Researcher: The target is a gene transfer agent family protein from Alphaproteobacteria: MSGMVIHERGDVLLILGERRVHLRPTFAALAAIEQARAPLMTLVHEASEGRPTLSDMALVFHHCWLLDKGDERPAIEAIGEMIVAAGLMAPLHSYRALLAAILGGHDADKG

The starting design is a 63-residue minibinder: MTPLERKFKILDGIVLKLHYERYVLYKEYKESGGDPDIKKQLKKVEKKIKKYSEKTDKAFEQL

Structure prediction before any mutation:
């Protein structure tokens, strides 16, 4: 199954093989991403030019990773391995969808 | 990389660029107090987002 996007409150579905993960771009997640890497607009520009790196995708997925109760947040490196194992196209699609959701903020009302 | 994968990556990138354009226009619309010319531009970009998102989804399904 390809990477299907869910737009509830900015949430995006990430499918890594048989795993289904919801990504939520909370303020805390976005602040952590910017502190670790670069302003979000830099990531948007790079992703739109077809140049996102595995490391950037893993970093962003790590911070936006919604946890089920009792689960631990996977390390960035573990997420990178999951992306490699699943193939890059579905994670890339989810990554760009997540950045688009971040840019839209209030646009969830528009649907 | 296959031609289909290349087409998908290009289309997906275009969709993200259009979302950025909408973001900028929306900020300008709010700052202008609701300028109707900017609202028309927003509607054009939103139509492009729909069009290219549909093309992108179709390409992704074929991968």
């Amino acid at each position: 199954m390809s990477g299907m996007v869910i737009h509830e409150r900015g949430d995006v579905l990430l499918i890594l093989g048989e795993r289904r993960v919801h990504l939520r771009p909370t303020f805390a997640a976005l602040a952590a991403i910017e502190q670790a890497r670069a302003p979000l607009m830099t990531l948007v520009h790079e992703a739109s030019e077809g140049r996102p790196t595995l490391s950037d995708m893993a970093l962003v997925f790590h911070h936006c990773w919604l946890l089920d109760k009792g689960d631990e947040r996977p390390a960035i490196e573990a997420i990178g391995e999951m992306i490699v194992a699943a193939g890059l196209m579905a994670p890339l699609h989810s990554y760009r969808a997540l950045l688009a959701a971040i840019l839209g903020g209030h646009d969830a009302d528009k649907g | 990389m296959t031609p289909l994968e290349r087409k998908f990556k290009i289309l997906d990138g275009i969709v993200l660029k259009l979302h950025y354009e909408r973001y900028v226009l929306y900020k300008e619309y709010k700052e202008s107090g609701g300028d109707p010319d900017i609202k028309k531009q927003l509607k054009k970009v939103e139509k492009k987002i729909k069009k290219y998102s549909e093309k992108t989804d179709k390409a992704f399904e074929q991968l």

Where do they meet?

Modeller: The binder's first helix lies against a mostly helical site, supported by its second helix. The target offers nonpolar side chains, including Met41, Val44, Met89, Leu99 and Leu103, alongside polar ones such as Glu49, His93 and Arg96. These structures, and every verdict on binding, are computed rather than measured. Each round mutates the best binder so far, called the reference, and is compared with it.

Researcher: What does p.Phe8Trp with p.Glu46Gly do?

Modeller: It scores far below the start. Binder Phe8, in the first helix, originally rests against target Met89 and His93, while Glu46, in the second, forms a salt bridge with target Lys110. The variant cannot be placed reliably, and neither mutation can be blamed separately.

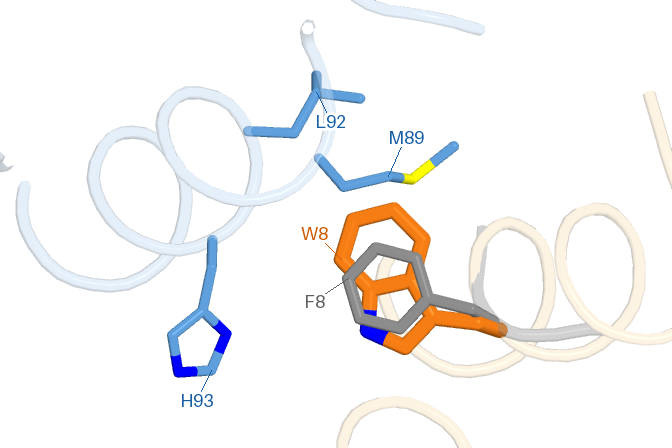
The p.Phe8Trp mutation, with the old side chain gray, the new one orange, and target Met89, Leu92 and His93 blue. Each close-up shows one of several predicted models, with close polar atoms joined by dashes; the discussion ignores those that don't recur across predictions.

Researcher: And p.Tyr20Ile, in the first helix?

Modeller: That is predicted to bind better and becomes the reference. Tyrosine contacts target Met41, Val44 and Leu103, whereas isoleucine contacts Val44 and His45. A compact, branched hydrophobic side chain may fit this patch more comfortably than a ring.

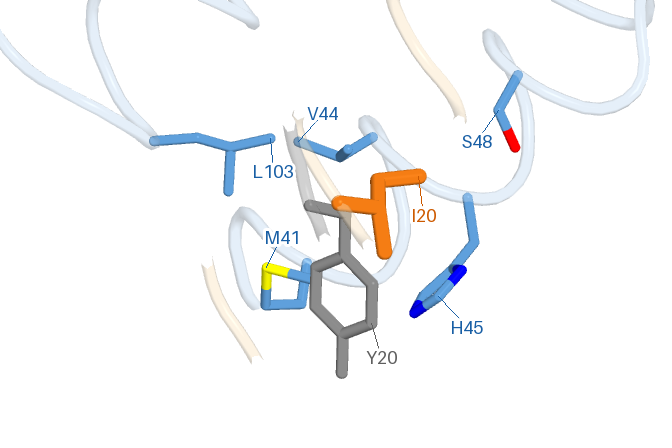
The p.Tyr20Ile mutation with target Met41, Val44, His45 and Leu103.

Researcher: How about p.Lys9Val, earlier in that helix?

Modeller: The predicted effect is positive, so Val9 joins Ile20 in the reference. Both lysine and valine lean on target Met89 and hydrogen-bond through their backbone to target Arg96, so the contacts don't explain the gain.

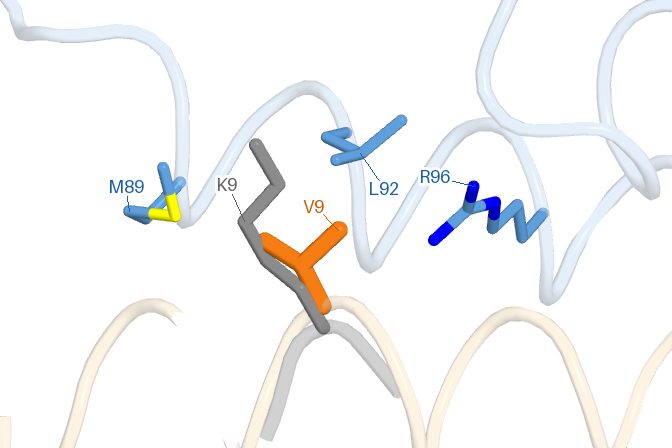
The p.Lys9Val mutation beside target Met89, Leu92 and Arg96.

Researcher: What comes of p.Tyr23Ala plus p.Leu63Lys?

Modeller: The pair is predicted to be strongly deleterious. Binder Tyr23, in the first helix, covers target Met41 and Leu103, but alanine only grazes Leu103. At the binder's tail, lysine keeps leucine's contact with target Met89, while binder Phe60 loses target His93. Reduced hydrophobic packing is a plausible cause, though either mutation could contribute.

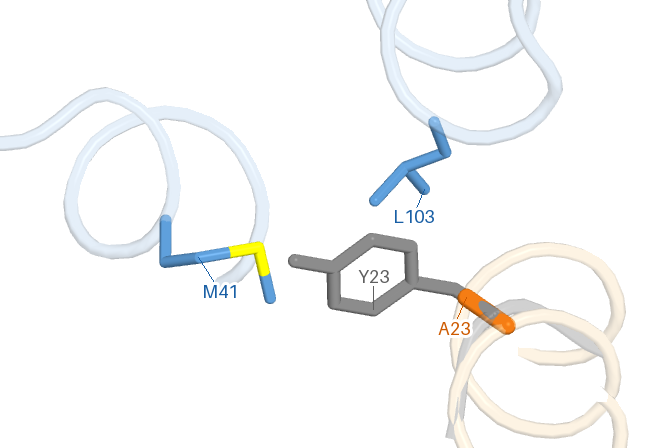
The p.Tyr23Ala mutation with target Met41 and Leu103.

Researcher: Does p.Glu5Ala matter?

Modeller: It is predicted to be neutral and isn't carried forward. This glutamate, early in the first helix, only brushes target Met89, and alanine makes no lasting contact, so there seems little to lose.

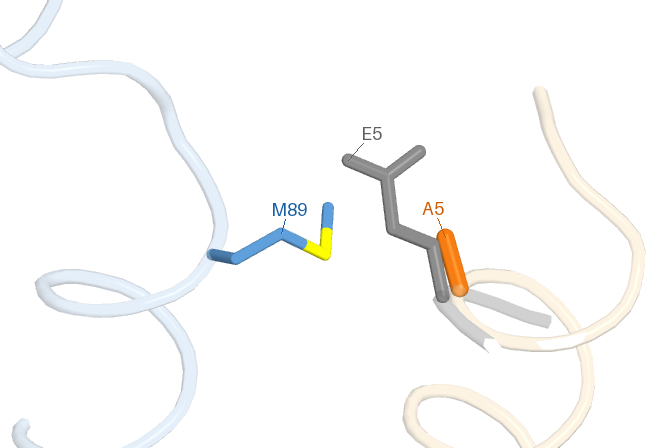
The p.Glu5Ala mutation near target Met89.

Researcher: What about p.Phe8Ile?

Modeller: It is predicted to bind much worse. Isoleucine keeps target Met89 but loses His93. Binder Asp12 also loses its salt bridge to target Arg96, and binder Leu63 leaves target Met89. Phenylalanine's flat ring probably spans a surface that isoleucine cannot.

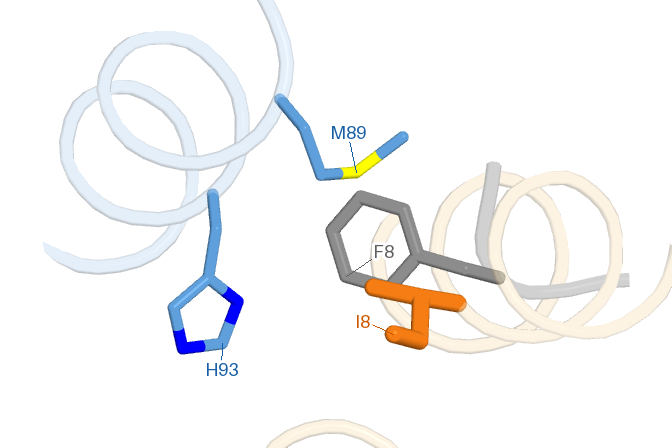
The p.Phe8Ile mutation with target Met89 and His93.

Researcher: And p.Gly13Tyr, midway along the first helix?

Modeller: That scores far below the reference. Glycine hardly meets target Ser48 and Arg96; tyrosine presses against target Gly50 and Arg96, hydrogen-bonding to the latter. Binder Lys17 gains polar contacts, but Val9 loses its backbone bond to target Arg96, and Leu63 loses target Met89. The added bulk may disturb how the helix sits.

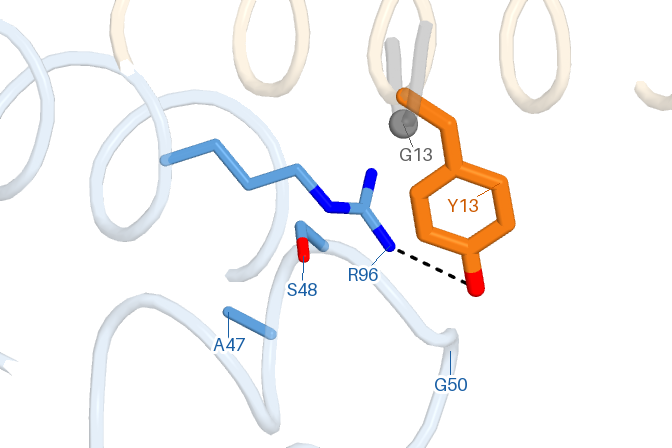
The p.Gly13Tyr mutation among target Ala47, Ser48, Gly50 and Arg96.

Researcher: How does p.Tyr23Val fare?

Modeller: Its predicted effect is negative. Valine retains target Leu103 but no longer reaches Met41, and a salt bridge gained between binder Lys17 and target Glu49 doesn't compensate. Tyrosine's reach across this hydrophobic patch appears useful.

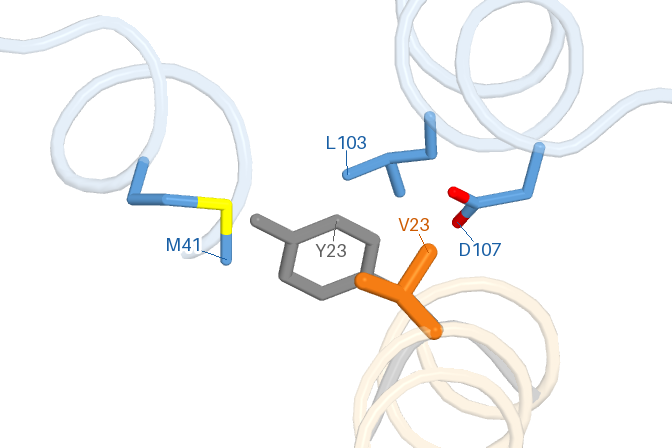
The p.Tyr23Val mutation with target Met41, Leu103 and Asp107.

Researcher: What does p.Thr56Tyr do in the second helix?

Modeller: It is predicted to be strongly deleterious. Threonine just skims target His93, and with tyrosine no dependable arrangement of the complex emerges. There may be no room for a large ring.

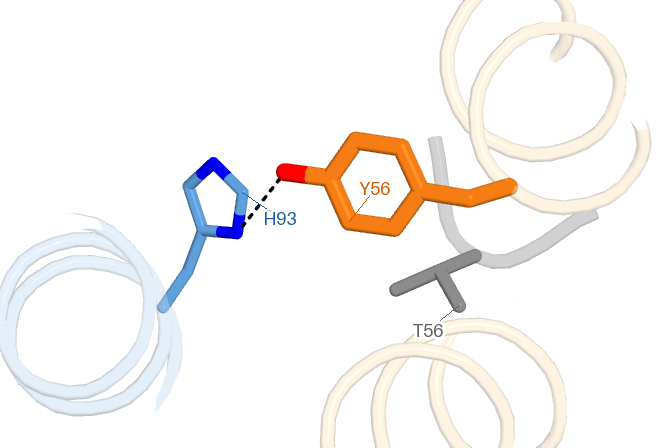
The p.Thr56Tyr mutation beside target His93.

Researcher: And p.Leu16Val together with p.Tyr23Phe?

Modeller: They score far below the reference. Binder Leu16, in the first helix, nestles among target Ala47, Ser48, Arg96, Leu99 and Ala100, whereas the shorter valine meets only Val44 and Ser48. Binder Phe23 scarcely reaches target Leu103, and the hydrogen bonds from binder Val9 and Asp12 disappear. Packing thins at both mutated positions, so either could be responsible.

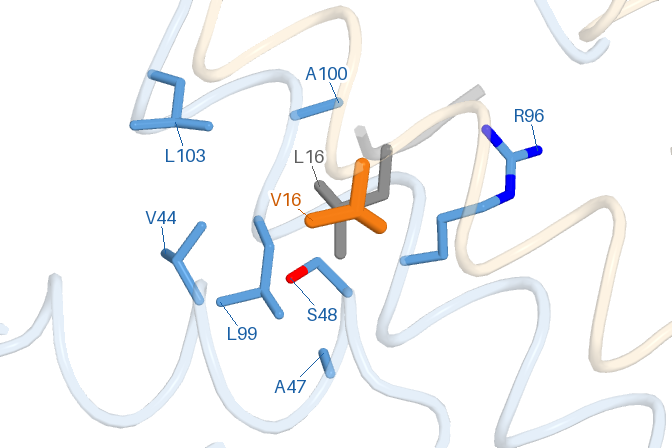
The p.Leu16Val mutation with target Val44, Ala47, Ser48, Arg96, Leu99 and Ala100.

Researcher: What about p.Leu16Gln alone?

Modeller: It is predicted to bind much worse, and the binder's position becomes uncertain. Glutamine is roughly leucine's size, which suggests the trouble is burying a polar amide in a largely nonpolar pocket.

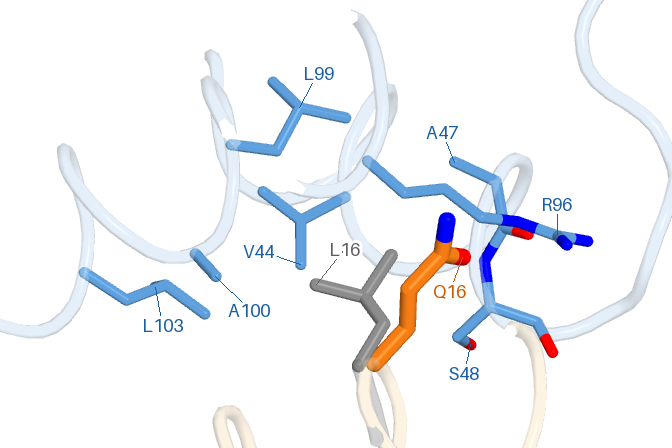
The p.Leu16Gln variant laid onto the reference's pose, with target Ala47, Ser48, Arg96 and Leu99.

Researcher: And p.Leu16Asn with p.Tyr26Asn?

Modeller: The predicted effect is strongly negative, again without a trustworthy placement. Binder Tyr26, late in the first helix, has no stable target contact to lose. That points toward the polar replacement of Leu16, although this round doesn't isolate it.

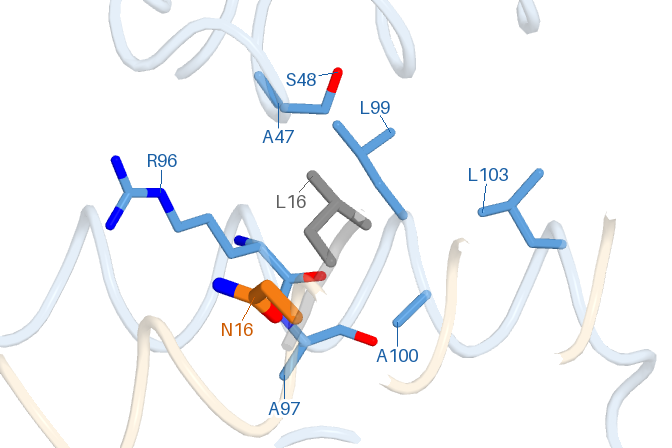
The p.Leu16Asn mutation among target Ala47, Ser48, Arg96, Leu99 and Ala100.

Researcher: How do p.Glu5Lys and p.Leu16Phe do together?

Modeller: They score far below the reference. Binder Lys5, like glutamate, only grazes target Met89. Phenylalanine gains target Val44 but loses Ala100, while binder Val9 loses its backbone bond and Asp12 its packing against target His93 and Arg96. The ring may be too bulky, though the charge reversal could also matter.

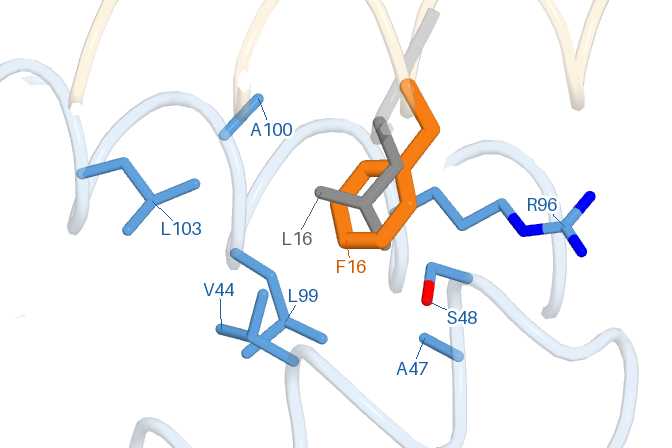
The p.Leu16Phe mutation with target Val44, Ala47, Ser48, Arg96 and Leu99.

Researcher: What of p.Phe8Ile combined with p.Leu16Tyr?

Modeller: That variant is predicted to bind much worse. Tyrosine keeps leucine's partners and adds packing and a hydrogen bond to the backbone at target Val44. However, binder Ile8 misses target His93, and binder Val9 and Asp12 lose their links to target Arg96. Since p.Phe8Ile scores far lower by itself, tyrosine's share is unclear.

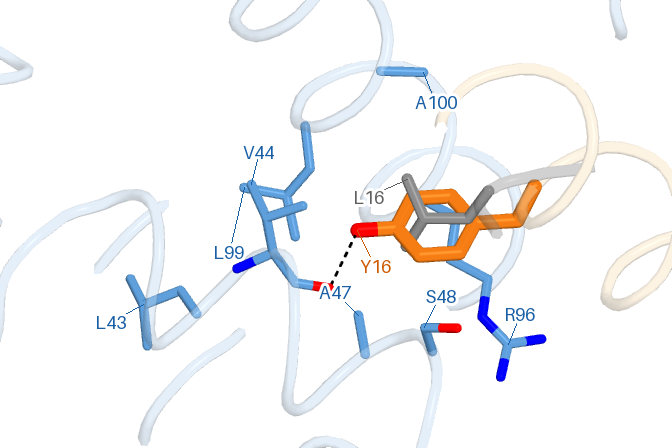
The p.Leu16Tyr mutation with target Val44, Ala47, Ser48, Arg96, Leu99 and Ala100.

Researcher: And p.Asp12Tyr with p.Ser53Tyr?

Modeller: The pair is predicted to be strongly deleterious. In the reference, first-helix Asp12 hydrogen-bonds to target His93 and pairs with the charge of target Arg96, while second-helix Ser53 lightly touches target Ser2. The variant has no convincing docked structure; crowding by either ring is possible.

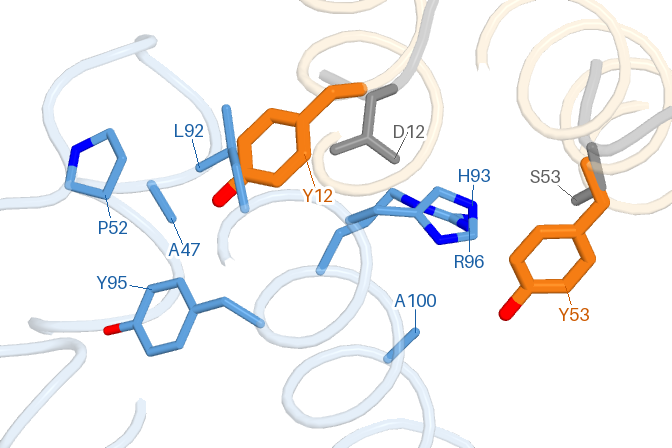
The p.Asp12Tyr and p.Ser53Tyr mutations with target Leu92, His93, Tyr95 and Arg96.

Researcher: What happens with p.Ile20Tyr and p.Tyr23Trp?

Modeller: They score below the reference. The restored binder Tyr20 contacts target Met41 instead of Val44 and His45, while tryptophan keeps the contacts with target Met41 and Leu103. This agrees with the earlier preference for isoleucine, but leaves tryptophan's own effect unknown.

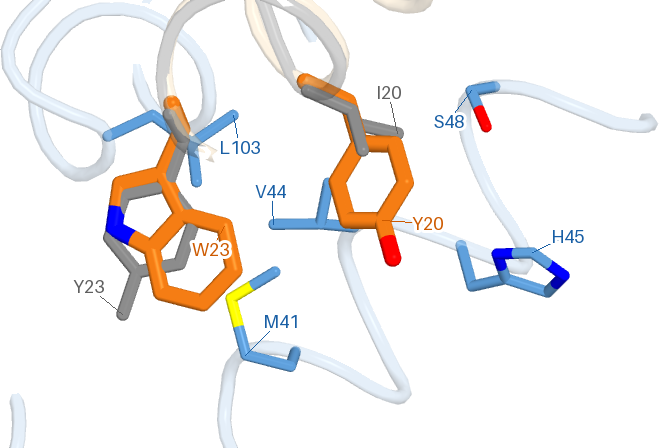
The p.Ile20Tyr and p.Tyr23Trp mutations beside target Met41, Val44, His45 and Leu103.

Researcher: How about p.Asp12Val with p.Tyr26Arg?

Modeller: This pair is predicted to be beneficial, and both enter the reference. Valine trades aspartate's polar bonds for packing against target Leu92 and Arg96. Arginine, where tyrosine had no steady partner, forms a salt bridge with target Asp107 and a hydrogen bond to the backbone of target Gly104.

The binder also shifts. Its Phe8, Val15 and Lys17 gain contacts with target Leu92, Arg96 and Glu49, respectively, while its Val9 loses the backbone bond and its Leu16 leaves target Ala100. The benefit could come from either mutation or both.

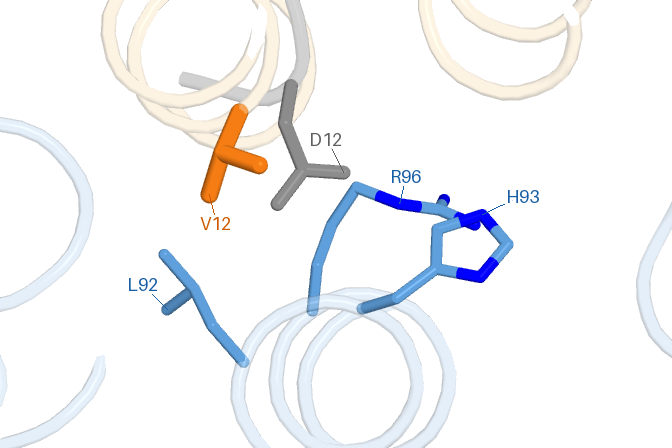
The p.Asp12Val mutation with target Leu92, His93 and Arg96.

Researcher: What do p.Asp57Glu and p.Phe60Met do in the second helix?

Modeller: Their predicted effect is negative. Glutamate preserves aspartate's hydrogen bond to target His93 and salt bridge to Arg96, adding a bond to target Ser2. Methionine, like phenylalanine, lies against target Met89, Ala90 and His93. The contacts don't account for the drop, though more flexible side chains may cost more to hold still.

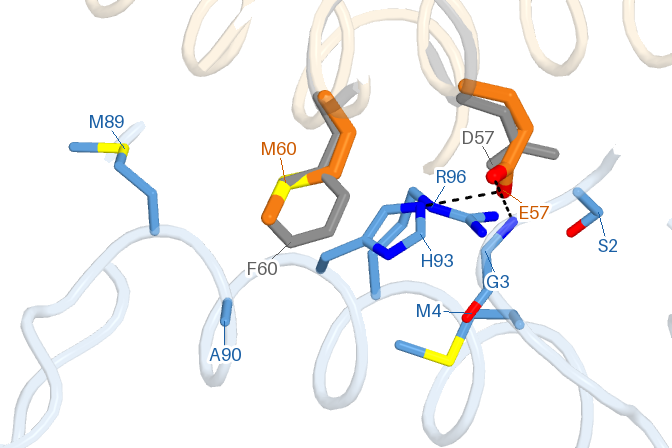
The p.Asp57Glu and p.Phe60Met mutations with target Ser2, Met89, Ala90, His93 and Arg96.

Researcher: And p.Phe8Met?

Modeller: It is predicted to bind worse. Methionine keeps target Met89 and His93 but loses Leu92, and binder Arg26 loses its salt bridge to target Asp107. A flexible hydrophobic chain seems only a partial substitute for the ring.

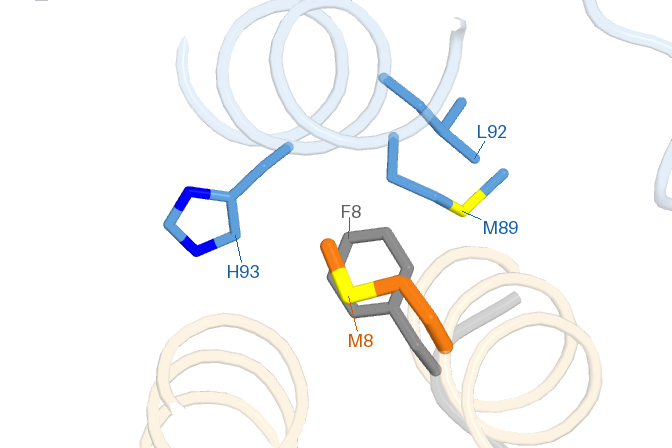
The p.Phe8Met mutation beside target Met89, Leu92 and His93.

Researcher: Which design ranks highest overall?

Modeller: The one carrying p.Lys9Val, p.Asp12Val, p.Tyr20Ile and p.Tyr26Arg, which scores far above the start and has a confidently predicted interface: MTPLERKFVILVGIVLKLHIERYVLRKEYKESGGDPDIKKQLKKVEKKIKKYSEKTDKAFEQL

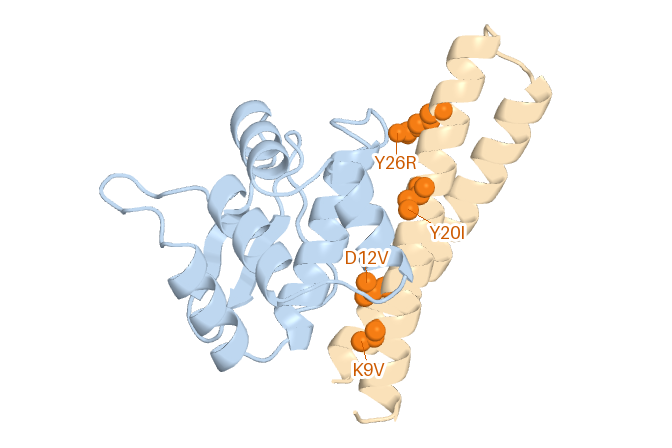
The final complex, with the target pale blue, the binder pale orange, and side chains that differ from the start as orange spheres.

Researcher: So what does this target want from a binder?

Modeller: The predictions favor a closely fitted hydrophobic face on the first helix: Phe8 against target Met89, Leu92 and His93; Leu16 among target Ala47, Ser48, Arg96 and Leu99; compact Ile20 by target Val44 and His45; and Tyr23 across target Met41 and Leu103. They prefer valine to lysine at binder position 9, and favor Val12 and Arg26 as a pair, while position 5 tolerates alanine.

Around that face, the modelled binder matches charges, with its Lys17, Arg26 and Asp57 opposite target Glu49, Asp107 and Arg96. Its Phe60 adds aromatic packing from the second helix.

The predictions argue against a polar side chain at binder position 16, smaller ones at 8 or 23, and tyrosine at 13 or 56. Every variant that resizes Leu16 also scores far lower, though always alongside another mutation. Added contacts alone do not ensure better predicted binding; the fit of the whole face appears to matter more.